User: How does this minibinder sit on its target, a DinB superfamily protein?

Target: MTWTAPEFEPIPTPRVGDERIQLVGLLQTSRRCLLHKCSGLTAEQLATRAVPPSDLSLLGLIRHCADVERHWFRRRFLGEWATLPLLYEDGAGGKQSFTAVDPARAADDHATLVAEWAAVDEALAGRGPDDGYHDRNLGEVSLRWVYHHVVTEYQRHCGHADLLRERIDGVVGL

Starting design: SKEVKKFAKELHLTAQDEKLSDKEVADRIKSYLKKNGSGDTMKELAKYLIPLNFLSVLEKDKDLKKLAPEEIKETKSNPLFN

Predicted complex (target, then binder):
């Protein structure tokens, strides 16, 4: 059997609950949004740059979002800059997530994103929205801001994923 | 190289532990380059420093900014690092 991306059902954003419940829920909705658009596709379909001249592919988005979560939650917020390497990016350029996409790695890259979700959730256990860190570029930054930043990253890329999926096989919708 | 990468990592840990200002970090980078450097060294070093939260250090210092202008420009357009 040819590998196909695991099925992920979309989930609604929380409408009630305190801020922490809503931020965590928004992140979960955003994560599921991306992988929902990948559901059932082959490795070759995921790797397709379906909207030329863009380098964007669904597999590239999987790789990019794994590094977005790793970088913003674990490296920046938790201070693991020197001890926790990025998964796909090696420096200032920041495009290898998309340019080095390889369909032979699709199953591993997909599993790596899901593993990063678990690692982020564990690392953030017990932290609240008002917890913060000092960022040399941004100044004082709260976990509330980091959640919003990562959610914004995912949601912009879910818009990209919508168009990529439609180009690949005609599937539309949320 | 291994030695440039090691310097960047140790600088990050030292800057974190000792709470070095952007100016103090820039001065250490310049000292390293004076002892070890060429233009190629700074371009390689920027690749390691920017992911370690030193973009503002490179932007604020006139001498360092001149040595890695392309690396700084690429990073500013990439939301992963900003």
């Amino acid at each position: 059997m040819t590998w196909t991306a695991p099925e992920f059902e979309p989930i609604p954003t929380p409408r009630v609950g305190d801020e922490r419940i809503q931020l965590v829920g928004l992140l979960q909705t955003s994560r599921r949004c991306l992988l929902h658009k990948c559901s059932g596709l082959t490795a070759e379909q995921l790797a397709t740059r379906a909207v030329p001249p863009s380098d964007l592919s669904l597999l590239g988005l999987i790789r990019h979002c794994a590094d977005v979560e790793r970088h913003w939650f674990r490296r920046r917020f938790l201070g693991e800059w020197a001890t926790l390497p990025l998964l796909y990016e090696d420096g200032a350029g920041g495009k290898q997530s998309f340019t080095a996409v390889d369909p032979a790695r699709a199953a591993d890259d997909h599993a790596t994103l899901v593993a990063e979700w678990a690692a982020v959730d564990e690392a953030l256990a017990g932290r609240g929205p008002d917890d913060g860190y000092h960022d040399r570029n941004l100044g004082e930054v709260s976990l509330r801001w980091v959640y919003h930043h990562v959610v914004t990253e995912y949601q912009r890329h879910c818009g990209h994923a919508d168009l990529l999926r439609e180009r690949i096989d005609g599937v539309v919708g949320l | 190289s291994k030695e440039v990468k090691k310097f960047a990592k140790e600088l990050h840990l030292t800057a974190q532990d000792e709470k070095l200002s952007d100016k103090e970090v820039a001065d250490r980078i310049k000292s390293y380059l004076k002892k070890n450097g060429s233009g190629d060294t700074m371009k390689e070093l920027a690749k390691y420093l920017i992911p370690l939260n030193f973009l503002s250090v490179l932007e604020k210092d006139k001498d360092l900014k001149k040595l890695a202008p392309e690396e700084i420009k690429e990073t500013k357009s990439n939301p992963l690092f900003n």

Model: Binder H12, L13 and L52 cover the target's W81–A82 loop. Binder D22, F54 and S56 gather around target R136 and N137, while binder L80 rests against the target helix carrying V68 and H71. All structures and binding effects here are computed, not measured.

User: What is the expected effect of F54Q?

Model: It is expected to diminish binding greatly. Binder F54 lay against target R136, and with glutamine no reliable pose emerges. An aromatic ring probably suits arginine's flat, charged end better than an amide does.

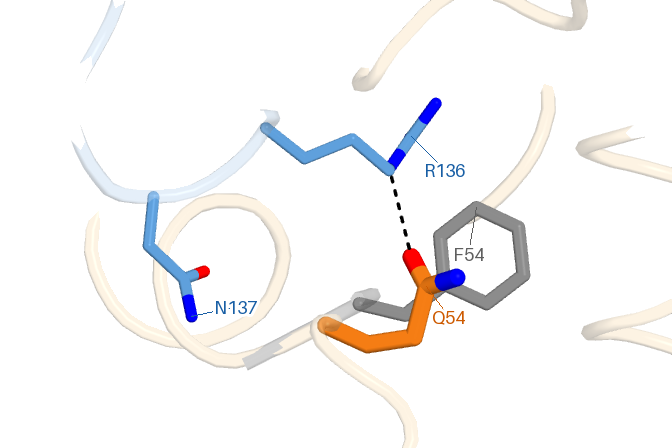
F54Q is shown with the old side chain gray, the new one orange, and target R136 and N137 blue. These views use one predicted model apiece and draw its polar contacts as dashes; the discussion ignores those that don't recur across predictions.

User: Would the binder hold more firmly with K47L, F54V, L80M and F81V?

Model: No, far less firmly, by prediction. Binder K47 only grazed the target, but F54 met target R136, and binder L80 and F81 lay against target H71. This design cannot be placed with confidence, and no single substitution can be blamed.

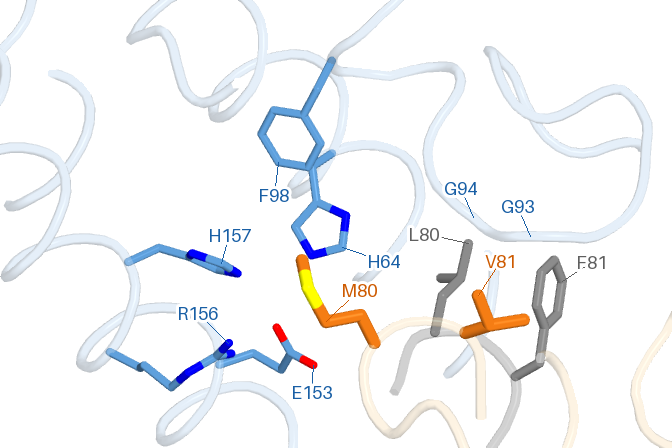
L80M and F81V appear with target residues including H64, F98 and E153.

User: Is the binder improved by H12N, A15I, E71L and L80N?

Model: It appears not; predicted binding worsens sharply, and the pose is uncertain. Binder A15 and E71 were peripheral, so disturbing H12 on target W81 or L80 on target V68 seems the likelier cause. The starting design remains the running best.

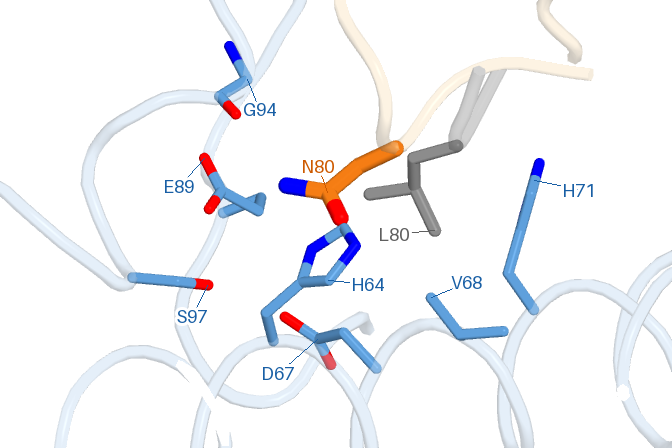
L80N is laid onto the earlier pose, near target D67, V68, H71 and E89.

User: What should Q16E do to binding?

Model: It is expected to enhance it, giving a new running best. Binder Q16 brushed target G79, whereas glutamate has no lasting contact. Elsewhere, binder N53 gains hydrogen bonds to target R76 and D135, and binder L55 a backbone bond to target N137, while some packing on target A82 goes. The benefit may be indirect.

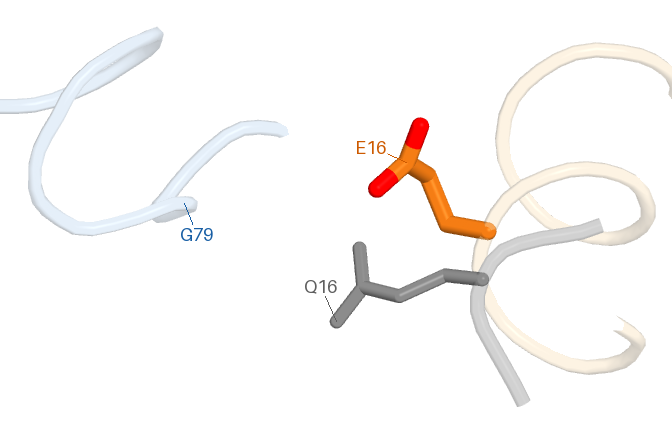
Q16E is shown beside target G79.

User: Would Y32F, P51A, L52M and L55T tighten the hold?

Model: Yes, the modelled hold is firmer, and all are carried forward. Binder position 32 stays off the interface. Binder A51 still meets target G91 but loses proline's backbone bond to target R75. Methionine only skims target W81, where leucine packed, and threonine keeps the backbone bond to target N137. These contacts do not explain the gain.

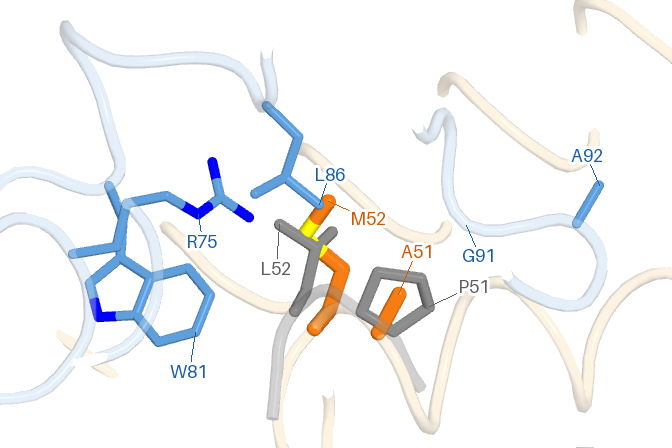
P51A and L52M appear with target R75, W81 and G91.

User: Do K9L and T75A improve the binder?

Model: It appears so; predicted binding rises greatly, making this the running best. Binder K9 had no stable contact by now, and leucine lightly touches target W81 and A82. Alanine gives up threonine's faint touch on target G93. Hydrogen bonds return between binder A51 and target R75, and binder S56 and target N137. The pair may help by settling the wider interface.

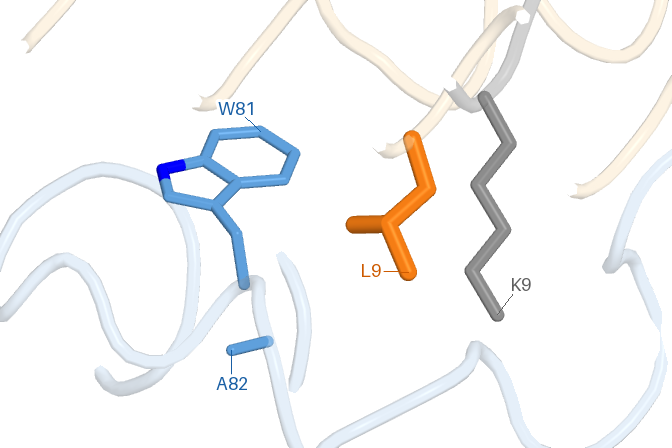
K9L is shown beside target W81 and A82.

User: What effect is expected from L80K?

Model: Much weaker predicted binding. Leucine nestled among target D67, V68, H71 and E89. Lysine keeps the backbone bond to target W72 but packs only against target H64 and V68. Despite its acidic residues, this patch seems to prefer a branched, nonpolar side chain.

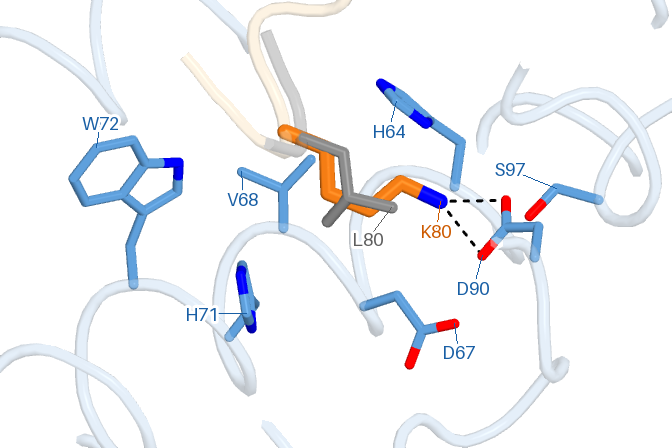
L80K appears with target H64, D67, V68, H71 and W72.

User: Would the grip be firmer with L20Q and F54W?

Model: No, the computed grip is far weaker. Binder position 20 loses its backbone bond to target R136. Tryptophan still lies on that arginine and binder E16 gains a salt bridge to it, but binder V57 slips off it. The larger ring may crowd the site, though its effect is not isolated.

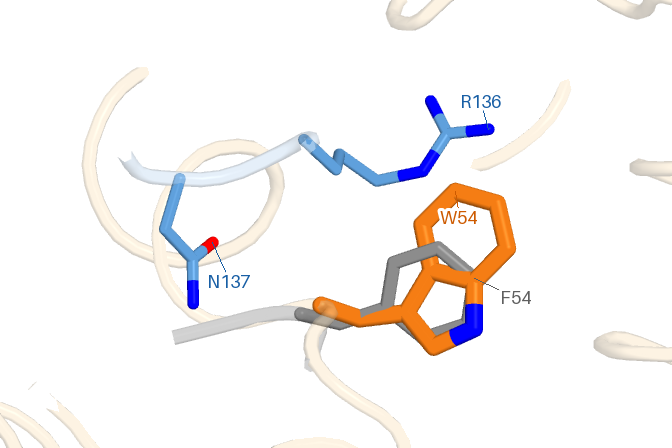
F54W is shown with target R136 and N137.

User: Is the design better with A15D, E74A, L80N and F81E?

Model: It appears not; modelled binding falls steeply. Binder D15 gains a salt bridge to target R136, but A74 loses the one to target K95. Binder N80 moves to target W145 and H149, and binder E81 lacks phenylalanine's packing on target L86 and G94. Making the tail polar plausibly dislodges it.

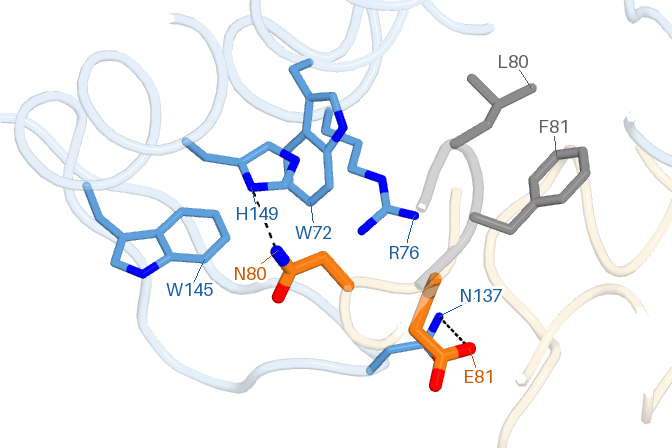
L80N and F81E appear with target W72, R76, W145 and H149, the old binder laid onto the new pose.

User: How should L13E, N53D, P79F and F81K affect binding?

Model: They are expected to diminish it greatly, with no trustworthy pose. Binder L13, P79 and F81 rested on target A82, E153 and L86 respectively, and binder N53 hydrogen-bonded to target R76, D135 and N137. New charges may disrupt these contacts, but the causes cannot be separated.

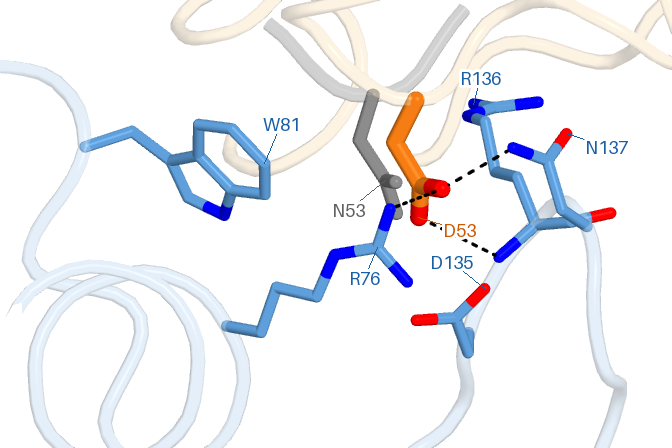
N53D is shown among target R76, W81, D135 and N137.

User: Would F54V and V57I make it hold more firmly?

Model: No, far less firmly in the prediction. Both positions lose their packing against target R136, and binder S56 loses its bond to that residue's backbone. Valine is probably too short to replace the ring, although isoleucine may share the blame.

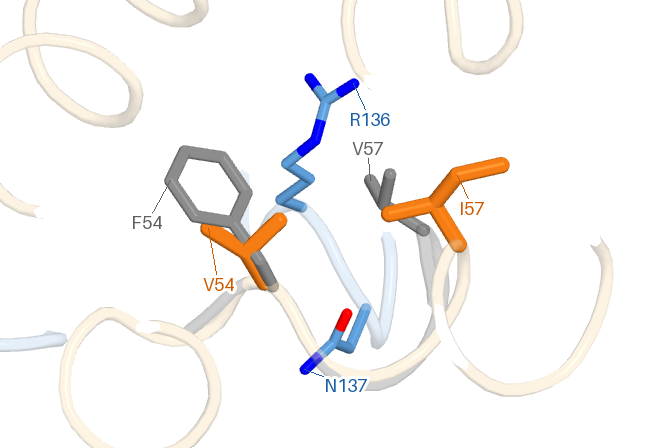
F54V and V57I appear beside target R136 and N137.

User: Is H12L an improvement?

Model: It appears not; predicted binding is much worse. Leucine still lies against target W81 but cannot make histidine's hydrogen bond to it, and binder M52 loses its packing there too. This suggests that nonpolar contact alone is insufficient here.

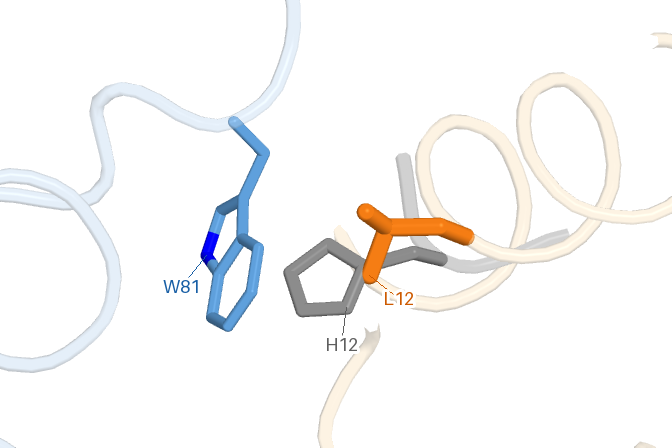
H12L is shown with target W81.

User: What is expected of A51E, M52E, N53D and F81R?

Model: A large drop in predicted binding. Binder D53 forms a salt bridge with target R76 but sits near target D135, asparagine's former hydrogen-bond partner. Binder E51 likewise approaches target D90, so repulsion may contribute. Binder E52 and R81 retain only faint contact with target W81 and L86 respectively.

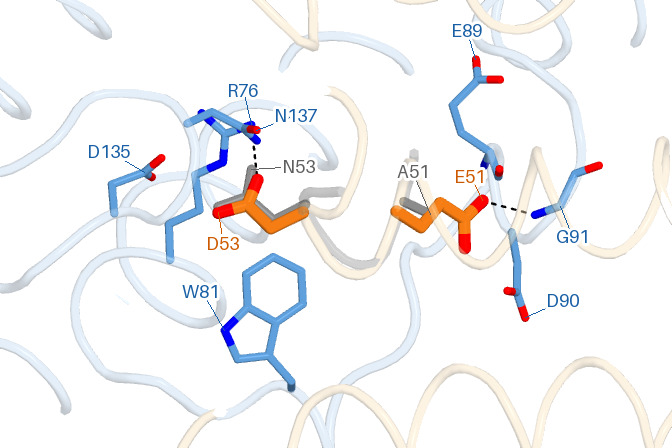
N53D and A51E appear with target R76, W81, D90 and D135.

User: Would H12M and L80K give a firmer hold?

Model: No, a far looser one is predicted. Methionine meets target W81 without histidine's hydrogen bond. Lysine forms a salt bridge with target E89 but leaves target D67, V68 and H71. The new charge pair apparently cannot repay these losses.

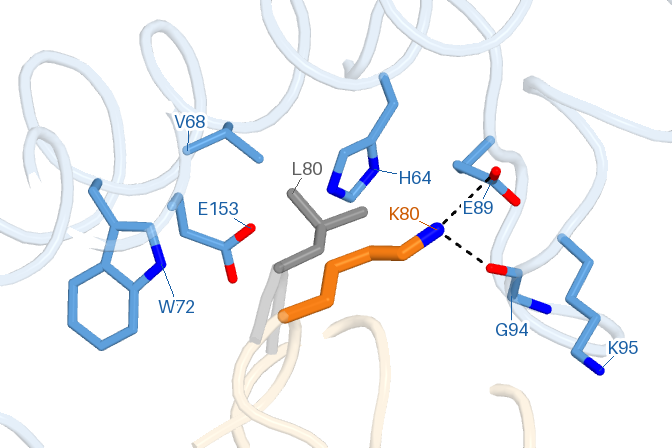
L80K is shown with target H64, V68, W72 and E89.

User: Is the binder improved by D22Q and S56D?

Model: It appears not; computed binding worsens greatly. Binder Q22 loses the salt bridge to target R136, and binder D56 lacks serine's side-chain hydrogen bonds to target N137 and the R136 backbone. Binder E16 picks up the arginine, seemingly without compensating.

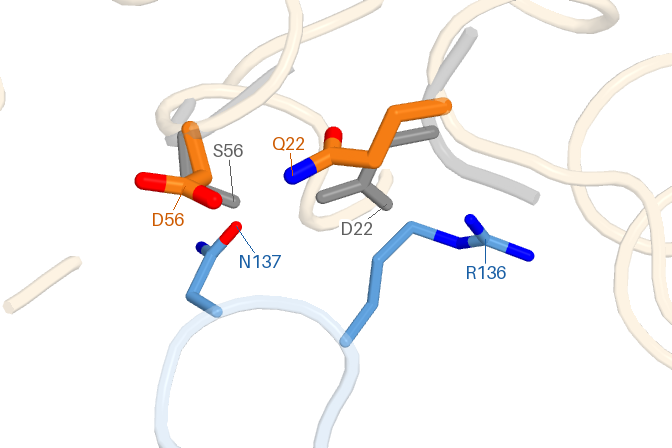
S56D and D22Q appear beside target R136 and N137.

User: Which design is best overall?

Model: The one carrying K9L, Q16E, Y32F, P51A, L52M, L55T and T75A. It is predicted to bind far better than the start, with a confidently modelled interface.

Final design: SKEVKKFALELHLTAEDEKLSDKEVADRIKSFLKKNGSGDTMKELAKYLIAMNFTSVLEKDKDLKKLAPEEIKEAKSNPLFN

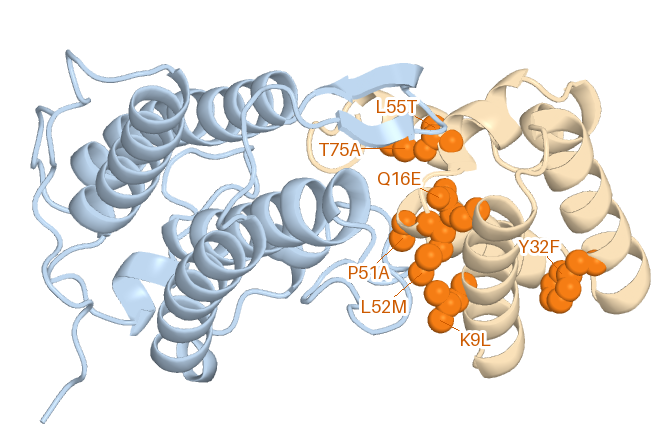
The final complex shows the target pale blue, the binder pale orange and the changed side chains as orange spheres.

User: What does this target want from a binder?

Model: The predictions favor phenylalanine at binder position 54 against target R136, leucine at 80 against target V68 and H71, and histidine at 12 to pack and hydrogen-bond with target W81. Single substitutions support each.

Combined substitutions suggest, less certainly, keeping binder D22 to pair with target R136, neutral hydrogen-bonding N53 and S56 along the target's D135–N137 stretch, and aromatic binder F81 on target L86.

The predicted gains come from the fringe of the interface or from positions bonding through their backbone. The predictions disfavor charging the binder's nonpolar tail, replacing its ring on target R136, and placing acids beside target D90 or D135.